# Design review: a minibinder against a HutD family protein

The target was a HutD family protein from Micrococcaceae, or possibly one domain of it.

Target sequence: MRLLLRANAHRVEPSGETEIAASPDTHGRERWQWDVRLAPDTREPLTRPAPDEALGASGELKLSDGGVLQVMVRSSPHAAVPSVEIHQVGARSELKRQPQEIMVLLSGGPGLLVEGRHQLGRLDALILEGDDPFSVPLEAEGADSTPLAVIRLKGRTALGWVP

The site centered on the target's N-terminal strand, M1 to L5, and the residues following it through R11. It also took in target E19, I20, P24, D25, H27, R117, H118 and W161.

The starting design was an 80-residue minibinder: GRSLRLEILDAAASQSDVEIEFSRLEDGSFEIRIAEEDLERLLRENEPAREAFRRILENARLVRSEVDENGIATFVLRDN

Computed backbone of the complex, before any changes:
């Protein structure tokens, strides 16, 4: 299921950080699993410590309008291995998504077209998971490239870990 | 912390061939957009999705619903 989250739907926390996406509430099962967050300035943000042994990744997203945000993803160690890559999307490119990988695409500007159909503006996010396509075409509509944060949450078995 | 937004993400995580758009209106309400045919199929065929949408309707107040001429259902909700 593809979830398109418009920029105005993101949750801004009292810390000034913005939550883009998170694992669903487990209704008292206590185990936080993962979240994706933005910090609004270029200083090294004070990342709130996750519960013990959290895994994390981050990247600096330079927006088309000149702003800069830190993209941060964290995961419980048993849930996934997080990563962040920053891309400049031009006329045509393609991402590959692995089985059991959640991919969050966060646009740094207007005019990003995903799969020829999902138009992302500044700070819109598209989430792909499960049986969503493993080949993800991208293009910037217009003359310029579009900044993109590619966030991946790779399940433990997808890393070749064997019992 | 947990909110209507997270319940929508839970519903989205349960089915791979459906697109759901989530946005916030200027008055603070939330807007969910989905093709009516996709929603009917999702609710008919996917029990985790049915449970997630049930929780959404239990935890939020439905302000407005409509289906446009292109078959896109729009739901406007407020947090309780």
């Amino acid at each position: 299921m593809r979830l398109l989250l418009r920029a105005n739907a993101h949750r801004v926390e009292p810390s000034g950080e913005t939550e883009i996406a998170a694992s669903p509430d487990t209704h008292g099962r206590e185990r936080w699993q993962w979240d994706v967050r933005l910090a609004p300035d270029t200083r090294e943000p004070l990342t709130r410590p996750a519960p013990d042994e959290a895994l994390g990744a981050s990247g600096e997203l330079k927006l088309s309008d000149g702003g800069v945000l830190q993209v941060m993803v964290r995961s419980s160690p048993h849930a996934a291995v997080p990563s962040v890559e920053i891309h400049q999307v031009g006329a045509r490119s393609e991402l590959k998504r692995q089985p059991q990988e959640i991919m969050v695409l966060l646009s740094g500007g207007p005019g990003l077209l995903v799969e020829g159909r999902h138009q992302l503006g500044r700070l819109d996010a598209l989430i792909l998971e499960g049986d969503d396509p493993f080949s993800v075409p991208l293009e910037a509509e217009g003359a310029d490239s579009t900044p993109l944060a590619v966030i991946r949450l790779k399940g433990r078995t997808a890393l070749g870990w064997v019992p | 912390g947990r909110s209507l937004r997270l319940e929508i993400l839970d519903a989205a995580a349960s089915q791979s061939d459906v697109e759901i758009e989530f946005s916030r209106l200027e008055d603070g309400s939330f807007e969910i957009r989905i093709a009516e045919e996709d929603l009917e199929r999702l609710l008919r065929e996917n029990e985790p999705a049915r449970e997630a949408f049930r929780r959404i309707l239990e935890n939020a107040r439905l302000v407005r619903s409509e289906v446009d001429e292109n078959g896109i259902a729009t739901f406007v909700l407020r947090d309780n």

All structures here were modeled, and every effect on binding is a prediction, not a measurement. Each variant was built on the current lead and compared with it.

## 1. R5->Q and R24->L

Combining R5->Q in the binder's first helix with R24->L in its first strand lowered predicted affinity. Both mutations removed positive charge, but neither design could be placed reliably on the target, so contacts offered no explanation. The starting design remained the current lead.

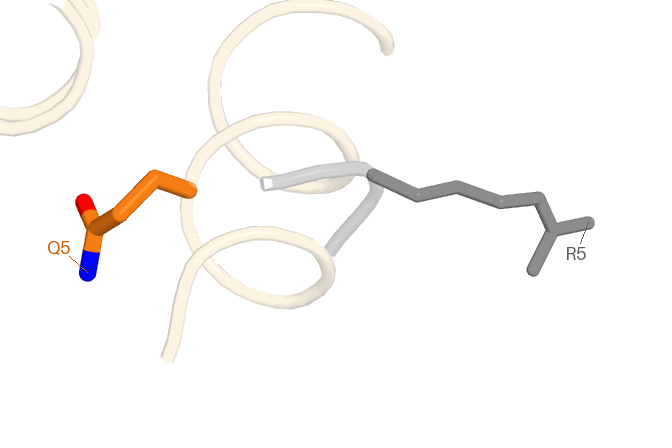
R5->Q is shown with the old binder overlaid on the new pose, the old side chain gray and the new one orange; target residues, blue in close-ups, are too distant to appear. The close-ups each come from a single predicted structure, whose polar contacts are dashed; only those that persist from model to model count as bonds in the text.

## 2. R55->F

With R55->F in the third helix, the binder was predicted to bind worse. An aromatic ring replaced a flexible, charged side chain, but the binding mode stayed uncertain and the cause unknown. The mutation was dropped.

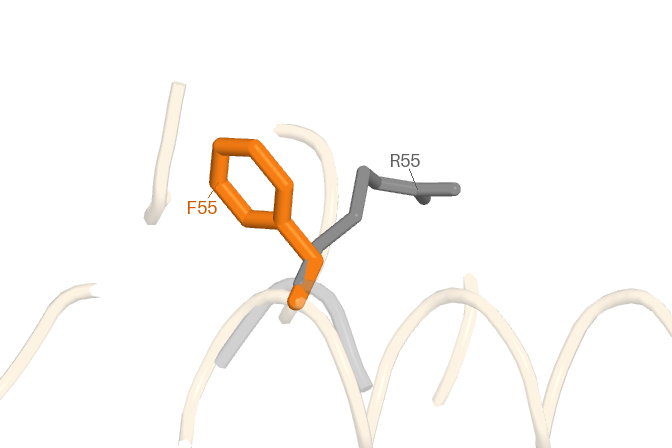
R55->F is shown with the old binder overlaid on the new pose and no target residue in range.

## 3. L6->A and E7->Y

The first-helix mutations L6->A and E7->Y raised predicted affinity, and this variant became the current lead. The binder now had a credible position on the target, although its A6 only grazed target P24 and its Y7 made no lasting contact. Removing bulk or negative charge may have helped the helix settle, but neither mutation was tested alone.

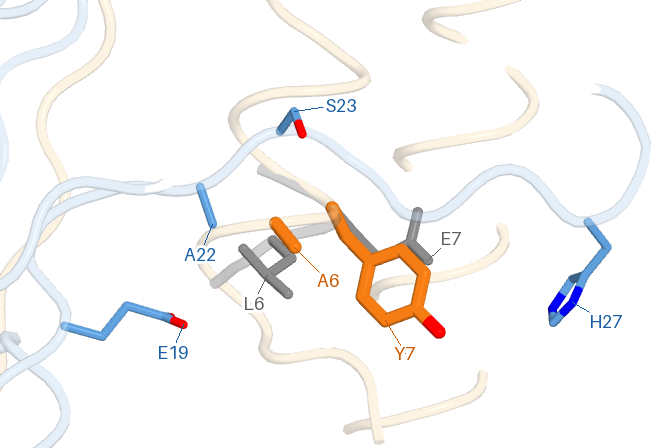
L6->A and E7->Y are shown near target E19, A22, S23 and H27.

## 4. R24->F

Predicted affinity was far lower after R24->F in the first strand. Binder R24 had rested against target N8 and A9, with its backbone hydrogen-bonded to N8. With phenylalanine, the complex no longer had a well-defined arrangement. A rigid, nonpolar ring may have fitted poorly beside the polar asparagine, and arginine was retained.

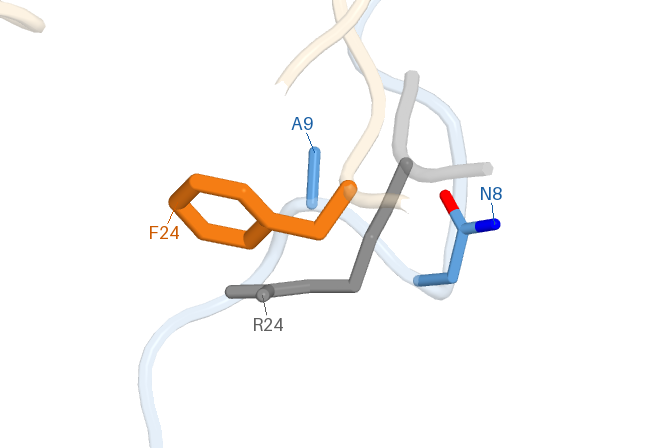
R24->F is shown beside target N8 and A9.

## 5. F22->I

The variant carrying F22->I, also in the first strand, was predicted to bind better and became the current lead. Binder F22 had formed backbone hydrogen bonds with target L4 and R6 while lying against L5 and A9. Isoleucine preserved that strand pairing and nestled against target L3 and L5.

The binder also shifted, bringing its L9, A12 and A13 onto target L5, L3 and P24, respectively, while its R24 left target A9. The smaller, beta-branched side chain probably let both helix and strand close around the target's leucines.

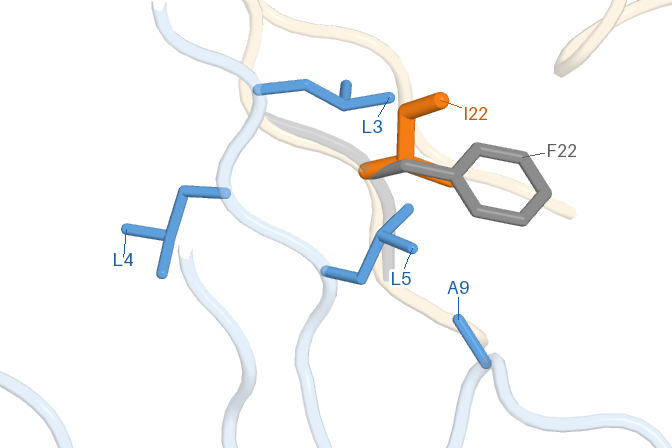
F22->I is shown with target L3, L4, L5 and A9.

## 6. V18->P

Introducing V18->P into the first strand left predicted affinity far lower, and it was rejected. The backbone of binder V18 had hydrogen-bonded to that of target R2, whereas the proline variant had no dependable placement. Proline lacks an amide hydrogen and restricts backbone geometry, so it probably disrupted the strand pairing.

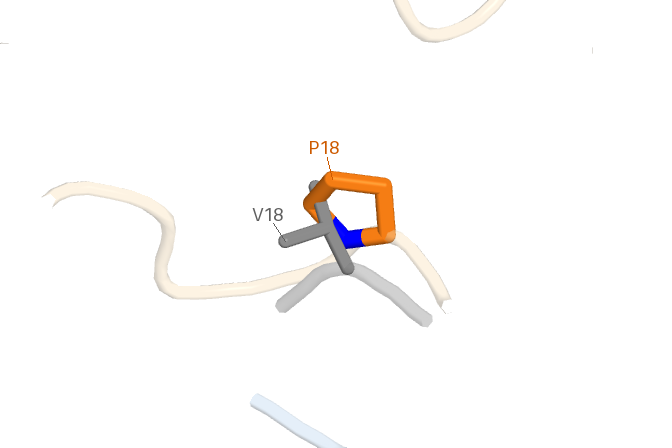
V18->P is shown with no target residue near enough to draw.

## 7. S3->D

S3->D, in the binder's N-terminal loop, gave higher predicted affinity and was carried forward. Serine had made no consistent contact, while aspartate formed a salt bridge with target R11. Binder R5 also came close to that arginine, an unfavorable pairing of positive charges that the new carboxylate may have helped offset.

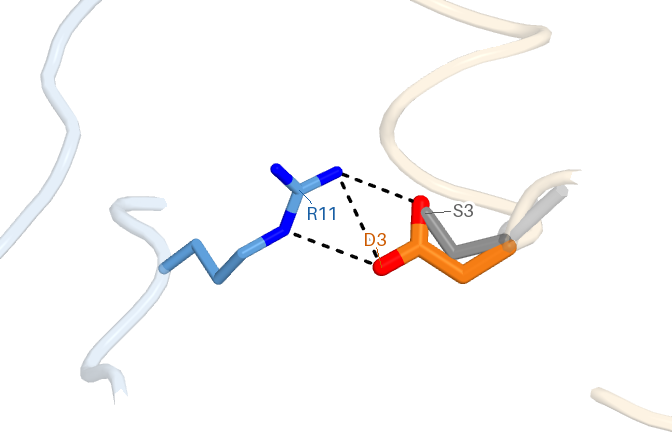
S3->D is shown with target R11.

## 8. G1->S

Predicted affinity was essentially unchanged by G1->S at the binder's N-terminus. Neither residue engaged the target steadily, which suggested that the added hydroxyl had little to do. The current lead kept its glycine.

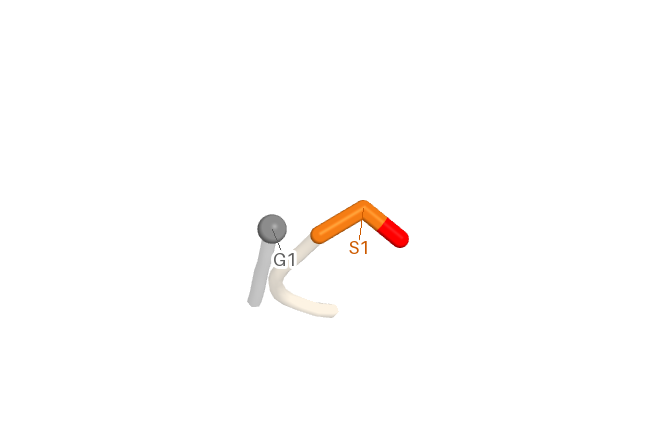
G1->S is shown without any nearby target residue.

## 9. V18->P

V18->P was tried again, now with binder D3 present, and the variant was predicted to bind far worse. Valine's backbone hydrogen bond to target R2 disappeared, and proline merely brushed target M1 and R2. Binder A13 also lost contact with target P24.

Binder S16 gained backbone pairing with target M1, and binder E19 a salt bridge to target R2, but these apparently could not compensate. Valine stayed.

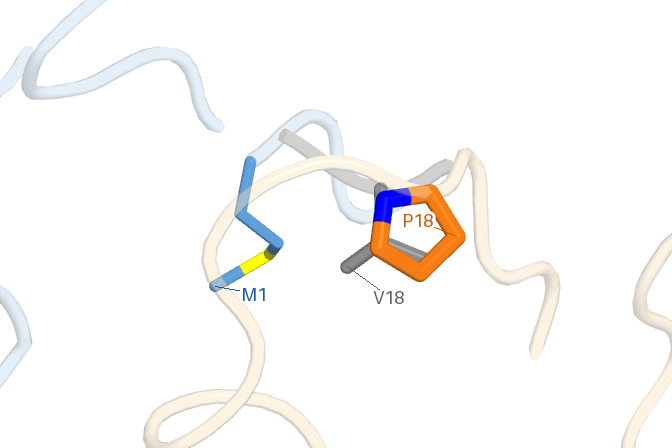
V18->P is shown next to target M1.

## 10. E21->Q

The first-strand mutation E21->Q lowered predicted affinity and was not kept. Both side chains lay against target L4 and R6, but glutamate's salt bridge to R6 became a hydrogen bond. Contact between binder A13 and target P24 was also lost. Because glutamine is similar in shape but neutral, the result pointed to a role for the negative charge.

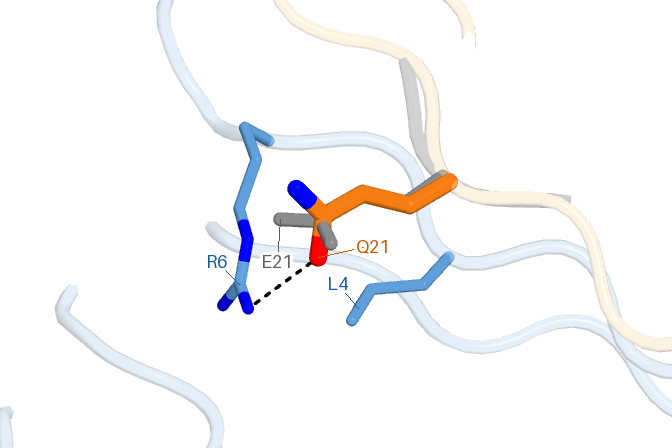
E21->Q is shown with target L4 and R6.

## 11. A6->G and F30->L

Together, A6->G in the first helix and F30->L in the second strand gave a binder predicted to bind worse. Binder A6 had lightly touched target R11 and binder F30 had leaned on target A9; neither replacement held a contact. Binder R24 did gain a hydrogen bond to the backbone of target N8.

Glycine may have loosened the helix, or leucine may have lacked the ring's reach. The effects could not be separated, and both mutations were discarded.

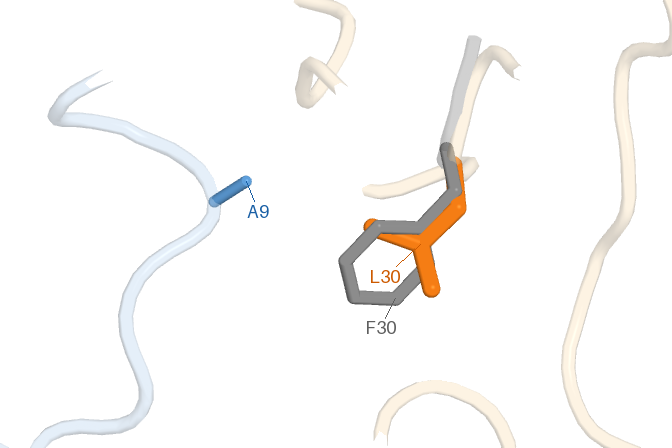
F30->L is shown near target A9.

## 12. D3->R

Reversing the N-terminal loop's charge at position 3 with D3->R made predicted affinity far lower. The salt bridge to target R11 vanished, and the new arginine found no stable partner. Packing of binder R5 against target H10 and of binder A13 against target P24 was lost too. Together with the earlier gain from S3->D, this suggested that target R11 favored an acidic neighbor, and aspartate remained.

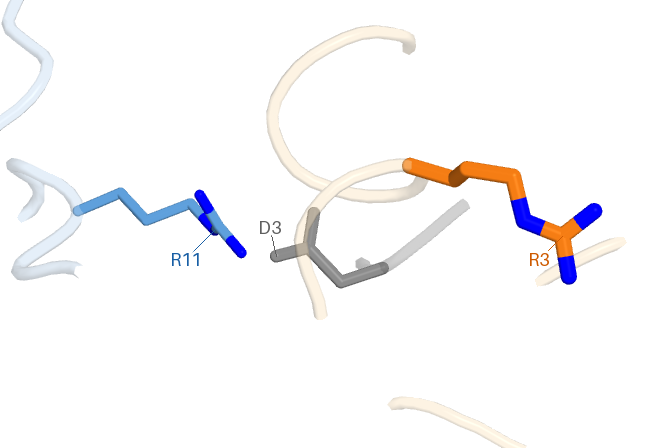
D3->R is shown with target R11.

## 13. E21->M

With E21->M in the first strand, predicted affinity was lower, so the current lead stood. Methionine still lay against target L4 and R6 but could not form glutamate's salt bridge, and binder F30 lost contact with target A9. As with glutamine, packing without the charge appeared insufficient.

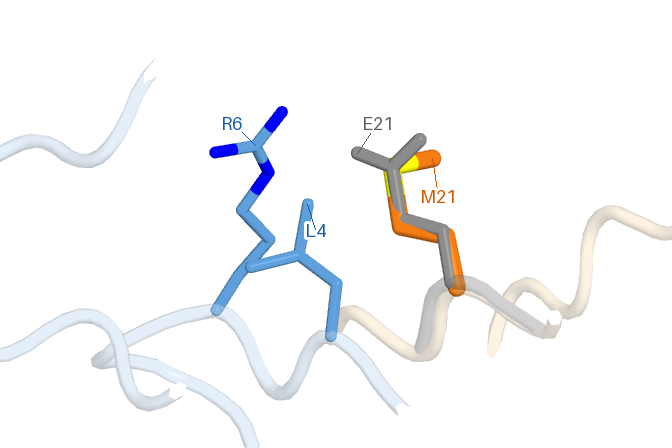
E21->M is shown beside target L4 and R6.

## 14. E19->I, I20->M and R24->K

The first-strand combination of E19->I, I20->M and R24->K was predicted to bind far worse and was set aside. Binder I19 still touched target R2 and H118 but lacked glutamate's salt bridge to R117. Binder M20 kept the backbone bonds to target R2 and L4 but lost isoleucine's packing against L3. Binder K24 reproduced arginine's contacts with target N8, while binder A13 parted from target P24.

The missing salt bridge and hydrophobic packing were plausible causes, though no single mutation could be blamed.

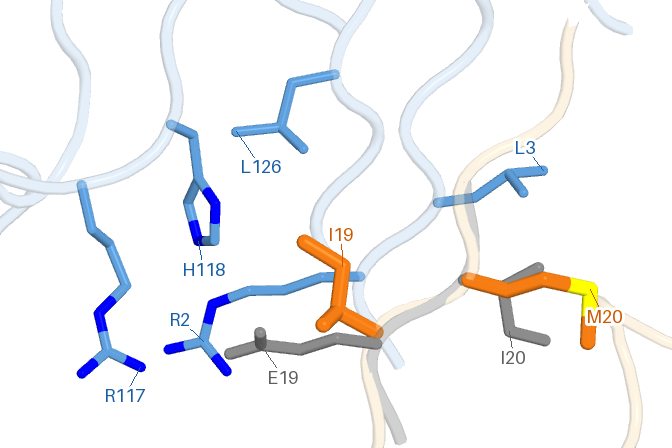
I20->M and E19->I are shown with target R2, L3, R117, H118 and L126.

## 15. Q15->L, R61->E and A73->L

Predicted affinity was higher with Q15->L in a loop, R61->E in the third strand and A73->L in the fourth, and all were carried forward. Binder Q15 had skimmed target M1 and W161, whereas leucine skimmed only M1. Binder positions 61 and 73 had no persistent target contact before or after. The contacts did not explain the gain, and no mutation could be credited individually.

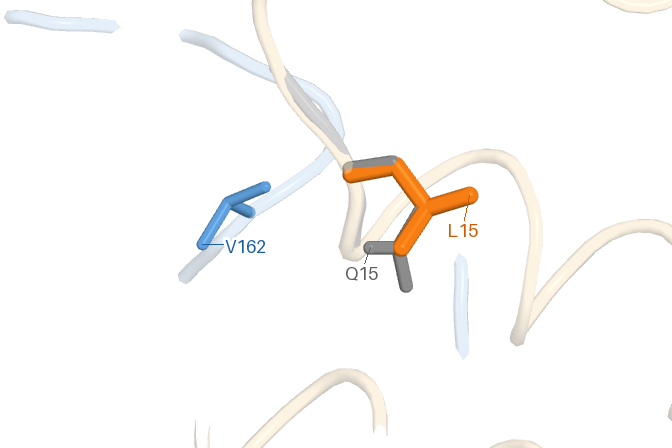
Q15->L is shown near target V162.

## 16. F30->W and R55->A

Pairing F30->W in the second strand with R55->A in the third helix left predicted affinity about the same. Tryptophan rested on target A9, as phenylalanine had. Alanine gave up the hydrogen bond from binder R55 to target H27, and binder R2 lost its salt bridge to target D25. Either those polar contacts mattered little or the larger ring offset their loss. Neither mutation was adopted.

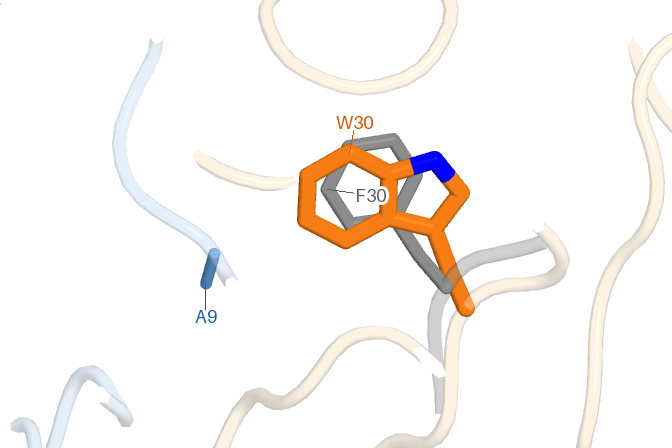
F30->W is shown with target A9.

## The final design

Variant 15 was the best overall and was predicted to bind far better than the starting design, with a confidently modeled interface. It carried S3->D, L6->A, E7->Y, Q15->L, F22->I, R61->E and A73->L.

Final sequence: GRDLRAYILDAAASLSDVEIEISRLEDGSFEIRIAEEDLERLLRENEPAREAFRRILENAELVRSEVDENGILTFVLRDN

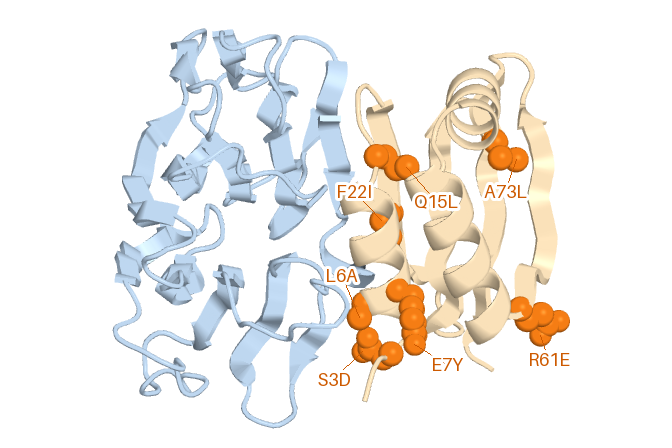
The final complex is shown with the target pale blue, the binder pale orange and the side chains that differ from the start as orange spheres.

## What this target wants from a binder

The predictions favored a binder strand paired with the target's N-terminal strand, with the backbones of binder V18, I20 and I22 bonded to target R2, L4 and R6. Hydrophobic side chains covered target L3 and L5: binder I20 and I22 from the strand, and L9 and A12 from the helix. At position 22, isoleucine was preferred to phenylalanine.

Around this core, the models favored acidic side chains facing target arginines: binder D3 with R11, E21 with R6 and, less certainly, E19 with R117. An aromatic ring at binder position 30 maintained contact with target A9. Binder R5 made a salt bridge to target E19 and hydrogen bonds to the target backbone, though it was never mutated alone.

The predictions argued against proline at binder position 18, arginine at 3, neutral replacements at 21 and phenylalanine at 24.